Editing a minibinder against a DUF402 domain-containing protein

The target was a DUF402 domain-containing protein from Mycobacteriales.

Target sequence: MTITPCRDGSPAQWLIDQRRDWWDLVTRGPSGYKRYARLRFIPDPTYDGQREMDTDFANDGPSEIAQLGIAVSTLVRFTTTPHECYFLIWEGYENLDHFKSATVSIPERPCYLFRGTAEDVSRWKDARDDSGELPIPAFVWPADRAWCIANDVDPHFATIGAGESAIADLLRTARIDTTPDDPTEYPPFYGF

Starting binder sequence: MSVKASYKKDNLSAELDGNILRVTYRGELDVLELTPDQVFRIAEELRKNTQLKRPRDILRIIKR

The two are predicted to dock like this:
């Protein structure tokens, strides 16, 4: 029902045990899924070095957290543990110390660990818009690890790893902008 | 009539003076001239929000 802090970081150890560079881990998620997709919060850049400030995008759709909620609503039927999900929240956001959550030491991206349900993402009030307690999560996964969302603060997209059917469903989900993620290609990042 | 507000956290800073918004991200400056509605929206957020991290966070407020 309610997202709660974890006192023990062990549910996130599998991410720490990944043999990936930290940047690849936080922007592309853990390896080992059969398929990947990117959820684009704003369109991809159209030329090298394009900055977010140079992009003309419409802000008439759902918020970033609402888009994650839509993605998780599509993913939920592919997990056997929809009522036991984990969330990493980057320590670089403000007002998180009072939760006393376990720290997960991803290089350059230390996070706090929280627990809740897949449904909690649909009700998530993002602290970034002044109305919620918790900012948007940097990682979301169910206990059975059937899928994983990586949503680092820097890229304009989240990456989702899952089974083939789950990714196929994501790619046809209305109201979110998804594209297949090819692990052999470097993602299109905005410049600064 | 000079509306003023500012924000600075990590790599992102923004300074509003009247209808001019100066946004700096990782050392790169952008200057935006805002409409009155945009000034109203951004001024409140700069004063009270502590969670803005990327330029797109600013743009989403302006484009509301």
């Amino acid at each position: 029902m309610t997202i709660t802090p974890c006192r023990d970081g062990s549910p996130a150890q599998w991410l720490i045990d990944q043999r990936r560079d930290w940047w690849d881990l936080v922007t592309r998620g853990p390896s080992g899924y059969k398929r990947y997709a990117r959820l684009r919060f704003i369109p991809d850049p159209t030329y090298d070095g394009q900055r977010e400030m140079d992009t003309d995008f419409a802000n008439d759709g759902p918020s970033e957290i609402a888009q994650l909620g839509i993605a998780v609503s599509t993913l939920v039927r592919f997990t056997t543990t929809p009522h036991e999900c984990y969330f990493l929240i980057w320590e670089g956001y403000e007002n998180l110390d009072h939760f006393k959550s376990a720290t997960v030491s991803i290089p350059e991206r230390p996070c706090y660990l929280f627990r809740g349900t897949a449904e909690d993402v649909s009700r998530w009030k993002d602290a970034r818009d002044d109305s919620g307690e918790l900012p948007i999560p940097a990682f979301v996964w169910p206990a059975d690890r059937a899928w994983c969302i990586a949503n680092d603060v820097d890229p304009h997209f989240a990456t989702i790893g899952a089974g083939e059917s789950a990714i196929a469903d994501l790619l046809r989900t209305a109201r979110i902008d998804t594209t297949p993620d090819d692990p052999t290609e470097y993602p299109p990042f905005y410049g600064f | 009539m000079s509306v003023k507000a500012s924000y600075k956290k990590d790599n992102l800073s923004a300074e509003l003076d009247g209808n001019i918004l100066r946004v700096t991200y990782r050392g790169e400056l952008d200057v935006l001239e805002l409409t009155p509605d945009q000034v109203f929206r951004i001024a409140e957020e700069l004063r009270k929000n502590t969670q803005l991290k990327r330029p797109r966070d600013i743009l989403r407020i302006i484009k509301r």

All structures and binding effects described here were computed, and none was measured experimentally.

Relative to the starting sequence, which served as the first parent, N49Y+R54N made the predicted interaction with the target much weaker. The binder's loop residue Arg54 had formed salt bridges with target Glu52 and Asp154, and its Asn49 had hydrogen-bonded to the backbone of target Arg128. The variant could not be placed reliably on the target. A short, neutral asparagine cannot replace arginine between acidic groups, which may explain the loss, although Tyr49 could also have contributed.

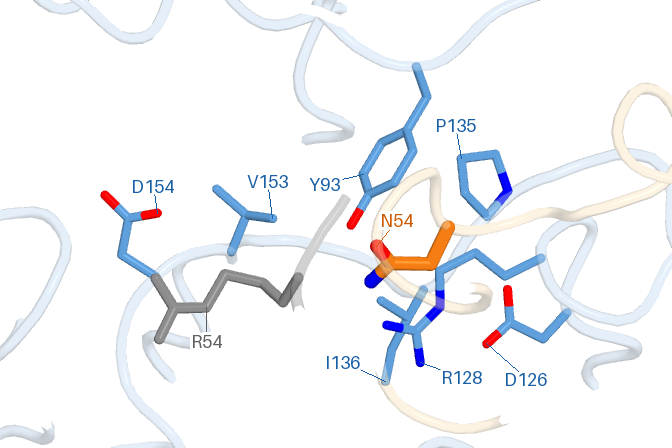
R54N laid onto the parent's pose near target Tyr93, Val153 and Asp154, with the old side chain gray, the new one orange and target residues blue. Dashes in these pictures mark polar contacts in a single prediction; the text goes by what most predictions agree on, which may be fewer bonds.

For variant L52G+L59M, predicted target affinity was far lower than for the parent sequence, and no dependable pose emerged. Leu59, in the binder's second helix, had rested against target Met53 and Phe57, whereas binder Leu52 had made no steady contact. Glycine may have loosened the loop, or flexible methionine may have fitted the hydrophobic patch less well.

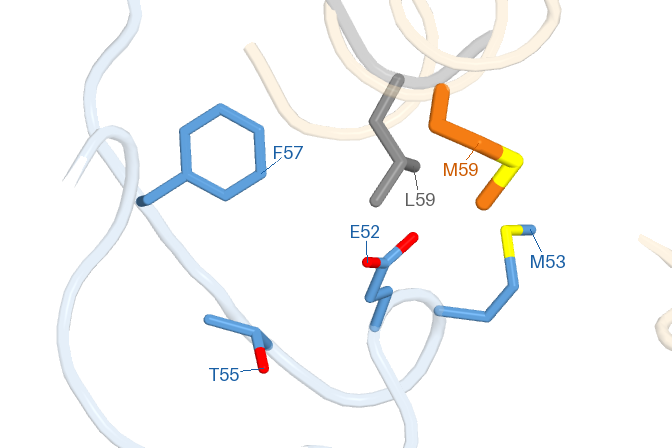
L59M laid onto the parent's pose, with target Glu52, Met53, Thr55 and Phe57.

With V23L+L59F, the binder was predicted to bind less tightly. On the binder's third strand, Val23 had touched target Met53, but Leu23 only grazed target Phe192. Binder Phe59 kept target Met53 and reached Glu52, but lost Phe57. Both edits stayed hydrophobic while adding bulk, so shape probably mattered here as well as chemistry.

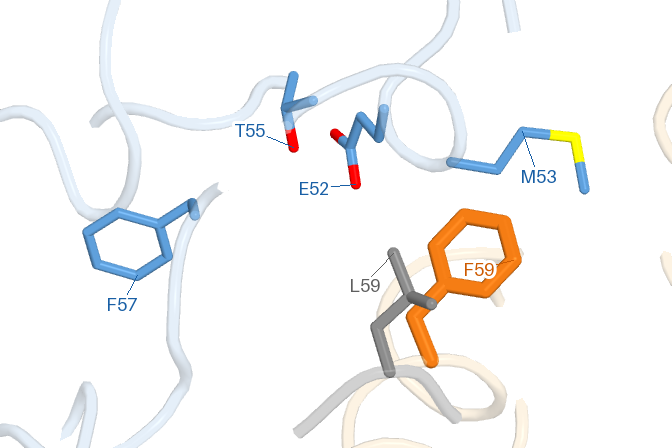
L59F with target Glu52, Met53, Thr55 and Phe57.

The R56Y+K63A variant came next, and its modelled binding was weaker than that of the parent sequence. Binder Arg56 had formed salt bridges with target Glu52 and Glu64 and hydrogen bonds to the backbone of Val153, Asp154 and Pro155. Tyr56 gave these up and lay against target Ile42, Phe57 and Ala58. Binder Ala63 lost the lysine's salt bridge to target Asp56, and the whole binder shifted. Removing positive charge from a helix facing acidic residues was the likely cost.

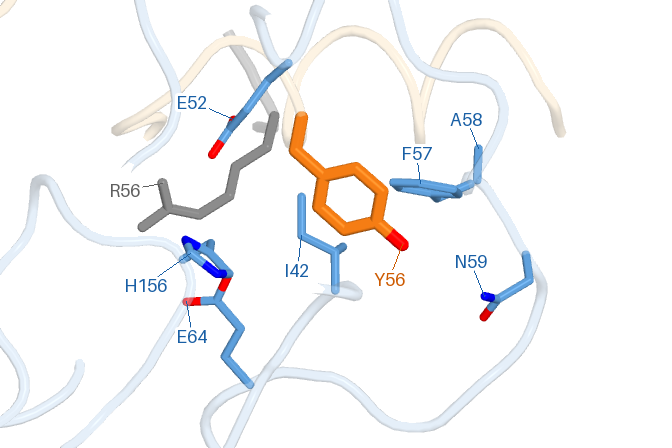
R56Y with target Ile42, Glu52, Phe57, Ala58 and Glu64.

Predicted binding under R26A+R60Y was improved. On the second helix, binder Tyr60 traded the arginine's salt bridge with target Glu64 for a hydrogen bond, kept contact with Phe57 and added Ile42. Tyrosine plausibly suited this mixed surface, offering a ring to the hydrophobic residues and a hydroxyl to the acid. Binder Ala26 lost a salt bridge to target Asp154 but still touched Phe192, and binder Lys9 gained one with target Glu94. This variant became the parent sequence, with both edits carried forward.

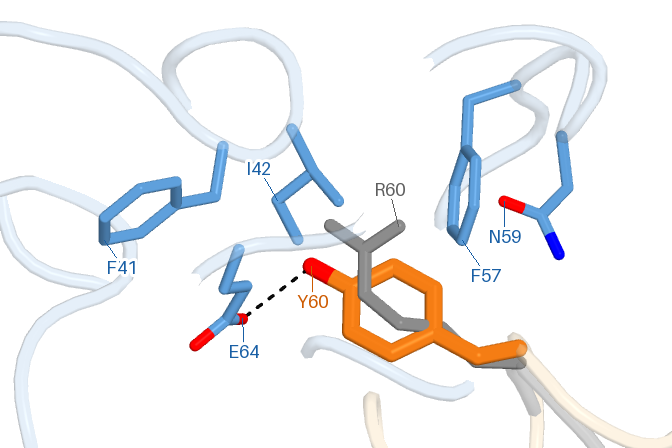
R60Y with target Phe41, Ile42, Phe57, Asn59 and Glu64.

According to the prediction, the K9H+Y60K variant bound the target worse than the parent sequence. Binder Lys60 formed a salt bridge with target Glu64 but lost Ile42. On the first strand, binder His9 replaced the salt bridge to target Glu94 with hydrogen bonds to that residue and the Gly92 backbone. Either exchange could have been costly.

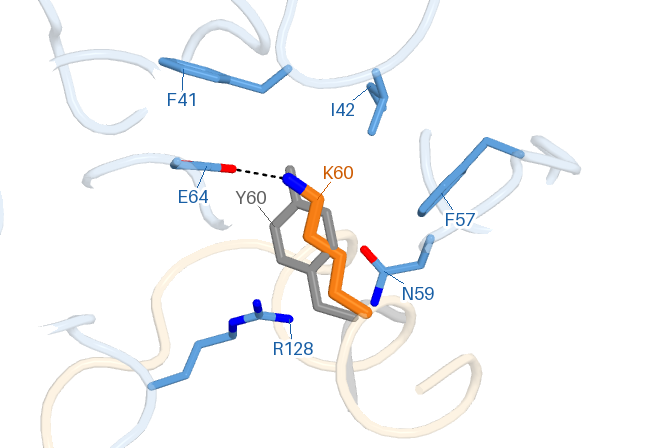
Y60K with target Ile42, Phe57, Asn59 and Glu64.

Relative to the parent sequence, Q51K+R56V made the computed interaction much weaker, leaving no trustworthy pose. Binder Gln51 had simply leaned on target Tyr93, while binder Arg56 had linked target Glu52, Glu64 and the backbone of Asp154 and Pro155. Valine is short, uncharged and poorly suited to helices, making it the more likely culprit.

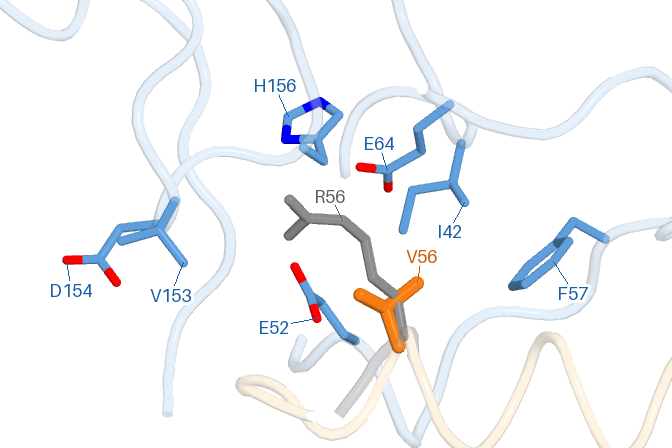
R56V laid onto the parent's pose, with target Ile42, Glu52, Glu64, Val153 and Asp154.

Variant D30F+Q51I had lower predicted affinity than the parent sequence. On the binder's fourth strand, Phe30 still touched target Arg51 and Met53 but lost the aspartate's salt bridge to that arginine, which paired with binder Glu28 instead. Binder Ile51 kept target Tyr93 and added Glu94 and a backbone hydrogen bond with Arg128. These gains did not pay off, perhaps because both edits put nonpolar groups beside charged ones.

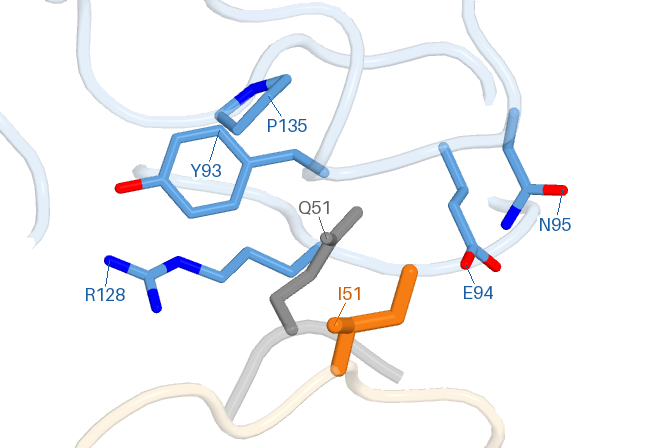
Q51I with target Tyr93, Glu94, Asn95, Arg128 and Pro135.

With Q51S+Y60R, the binder appeared in the model to bind less tightly. The small binder Ser51 left target Tyr93 and touched Arg128. Binder Arg60, the original residue, engaged only target Asn59, giving up the tyrosine's contacts with Ile42, Phe57 and Glu64. Reduced packing at both sites offered a plausible explanation.

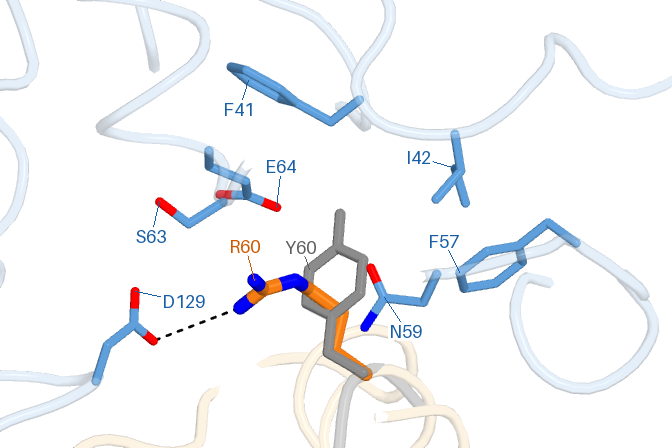
Y60R with target Ile42, Phe57, Asn59 and Glu64.

For Q51K+Y60R, predicted binding was weaker than that of the parent sequence. Binder Lys51 kept target Tyr93 and added Ala127. This time binder Arg60 reached target Phe57 and formed a salt bridge with Glu64, but it still missed Ile42, suggesting that charge did not make up for the ring. Because Lys51 allowed a defined pose here, the earlier loss of pose was more probably due to R56V.

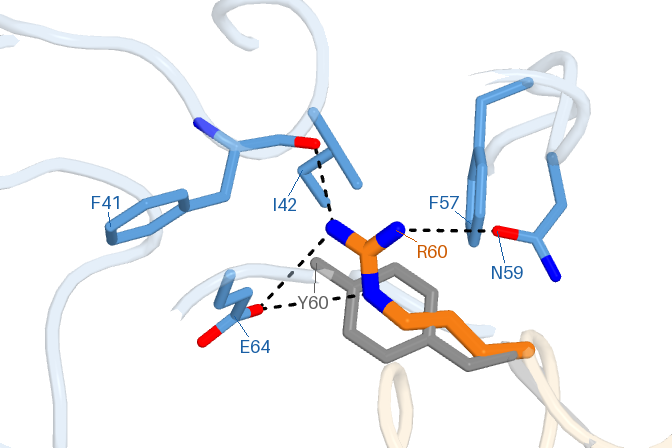
Y60R with target Phe41, Ile42, Phe57, Asn59 and Glu64.

Modelled binding under K9H+R54H was severely impaired. Binder His54 stayed against target Val153 and Asp154 but lost the salt bridges to Glu52 and Asp154, as might be expected of a shorter, mostly neutral side chain. Binder His9 made the same contacts as in the milder K9H+Y60K result. That comparison pointed toward position 54 as the larger problem, without isolating it.

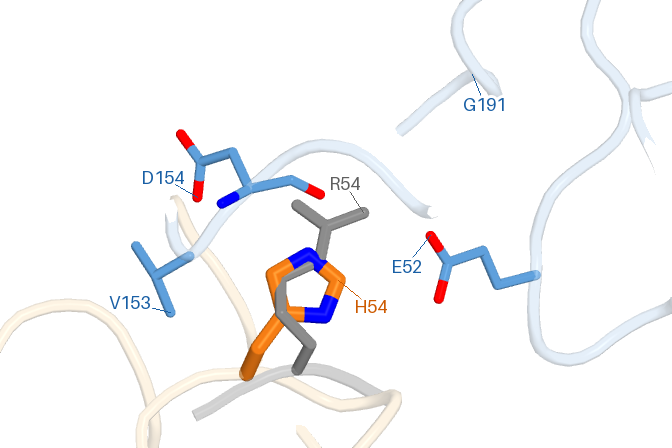
R54H with target Glu52, Val153, Asp154 and Gly191.

The prediction had the A26Y+Q51R variant binding better than the parent sequence. Binder Arg51 kept target Tyr93 and extended to Pro135 and the backbone of Glu133, a reach that its long chain and hydrogen-bonding tip probably allowed. Binder Tyr26 touched target Phe192 as alanine had, but with an aromatic ring. Meanwhile, binder Arg54 left target Glu52 and Asp154 for a salt bridge with Glu64, and binder Arg56 gained target His156. Neither edit could be credited alone, and both were carried into the new parent sequence.

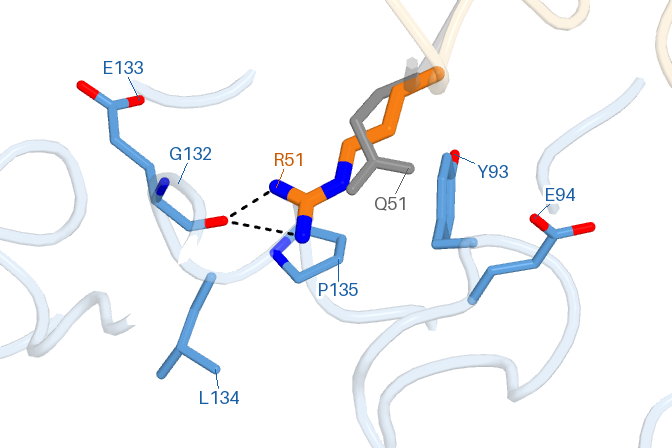
Q51R with target Tyr93, Glu133, Leu134 and Pro135.

Relative to this parent sequence, R51E+Y60R made the predicted interaction much weaker. Binder Glu51 lost target Tyr93 and the Glu133 backbone, and only brushed Pro135. Glutamate cannot donate arginine's hydrogen bond, and it brought negative charge to an already acidic region. Binder Arg60 again paired with target Glu64 but lost Ile42. The drop exceeded those of the earlier Y60R variants, suggesting that the charge reversal added to it.

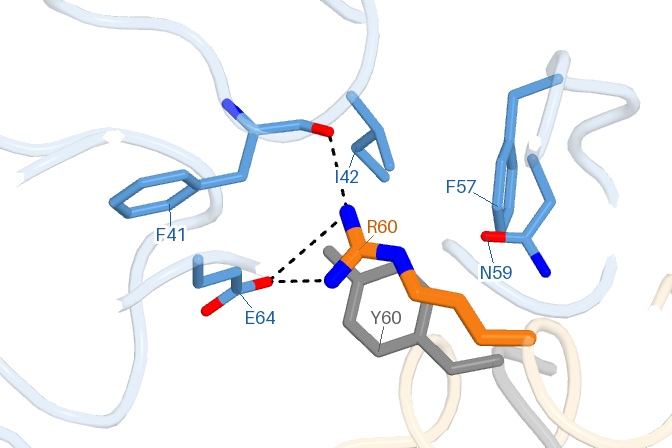
Y60R with target Phe41, Ile42, Phe57, Asn59 and Glu64.

For variant K53S+Y60R, computed affinity was lower than for the parent sequence. The binder's loop residue Lys53 had lain against target Trp90, Tyr93 and Val153 and hydrogen-bonded to the Gly92 backbone. Ser53 kept only faint contact with Tyr93 and Val153, probably being too short to fill the site. Binder Arg60 once more lacked target Ile42, so the cost of serine alone remained uncertain.

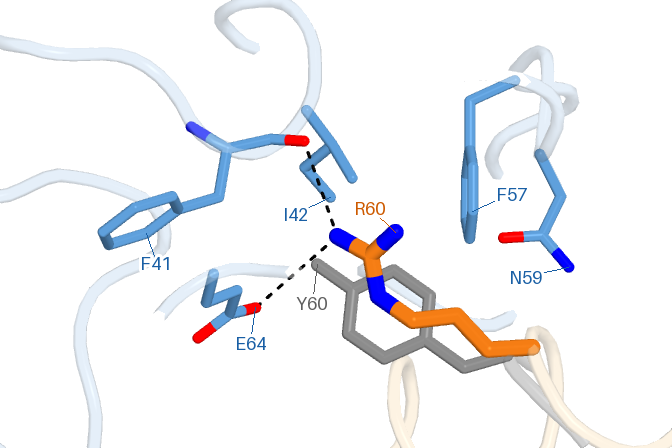
Y60R with target Phe41, Ile42, Phe57, Asn59 and Glu64.

With Y25H+R54Y, the binder was expected to bind far less tightly, and its placement was unreliable. Binder Tyr25 had rested on target Phe192, and binder Arg54 had engaged target Glu64 and Val153. The smaller histidine may have contributed, but tyrosine, like asparagine and histidine before it, removed the positive charge at position 54.

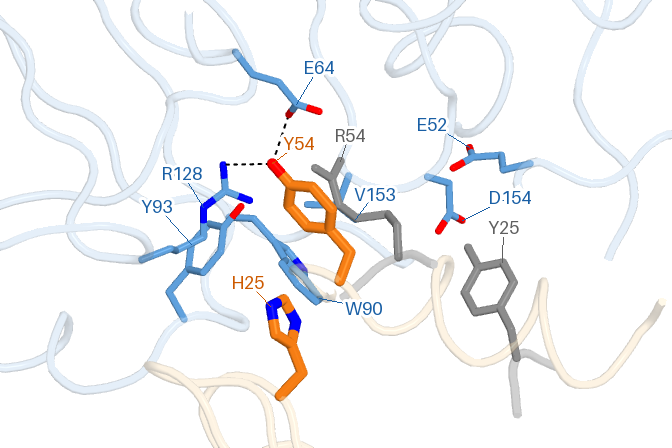
R54Y and Y25H with target Glu52, Glu64, Trp90, Tyr93, Val153 and Asp154.

The Y25W+D30N variant was assessed, and its predicted binding was on par with that of the parent sequence. Binder Trp25 kept target Phe192 and added Asp154. Binder Asn30 kept target Met53 and replaced both the salt bridge to Arg51 and the like-charge clash with Asp54 with hydrogen bonds. Gains and losses may have balanced, and the edits were not carried forward.

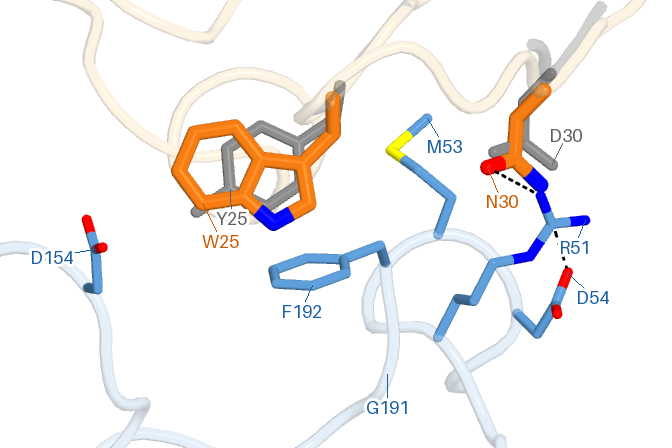
D30N and Y25W with target Arg51, Met53, Asp54, Asp154 and Phe192.

The best design overall was therefore the A26Y+Q51R variant, which differed from the start by R26Y+Q51R+R60Y. It had a confidently modelled interface and far better predicted binding than the starting binder.

Final binder sequence: MSVKASYKKDNLSAELDGNILRVTYYGELDVLELTPDQVFRIAEELRKNTRLKRPRDILYIIKR

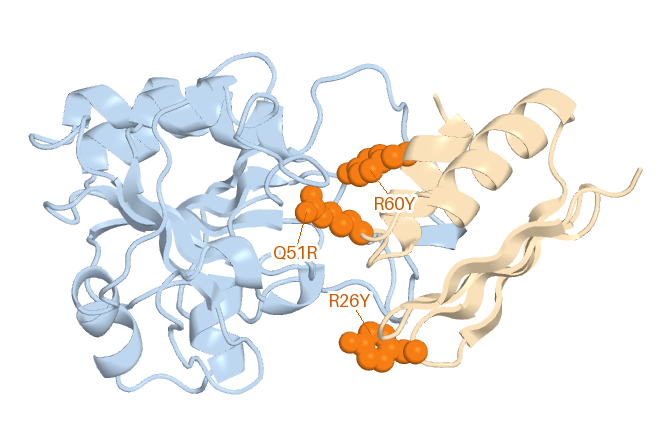
The whole final complex, with the target pale blue, the binder pale orange and side chains that differ from the start as orange spheres.

The predictions favored long, positive side chains in the binder's loop and second helix. Binder Arg54 and Arg56 served the acidic site around target Glu52 and Glu64, and every variant replacing either fared worse. Binder Lys53 lay among target Trp90, Tyr93 and Val153, binder Arg51 spanned target Tyr93, Pro135 and Glu133, and binder Lys63 and Lys9 paired with target Asp56 and Glu94.

Around these charges, the predictions favored well-fitted packing: tyrosine at binder position 60 against target Ile42, Phe57 and Glu64, aromatic rings at 25 and 26 beside target Phe192, and the original Val23 and Leu59 on target Met53. Binder position 30 appeared to accept aspartate or asparagine. They disfavored neutral residues at 54 or 56, an acid at 51, a short side chain at 53, a positive residue at 60, glycine at 52 and extra bulk at 23, 30 or 59. Since every edit was tested in a pair, each of these single-position preferences remained an inference.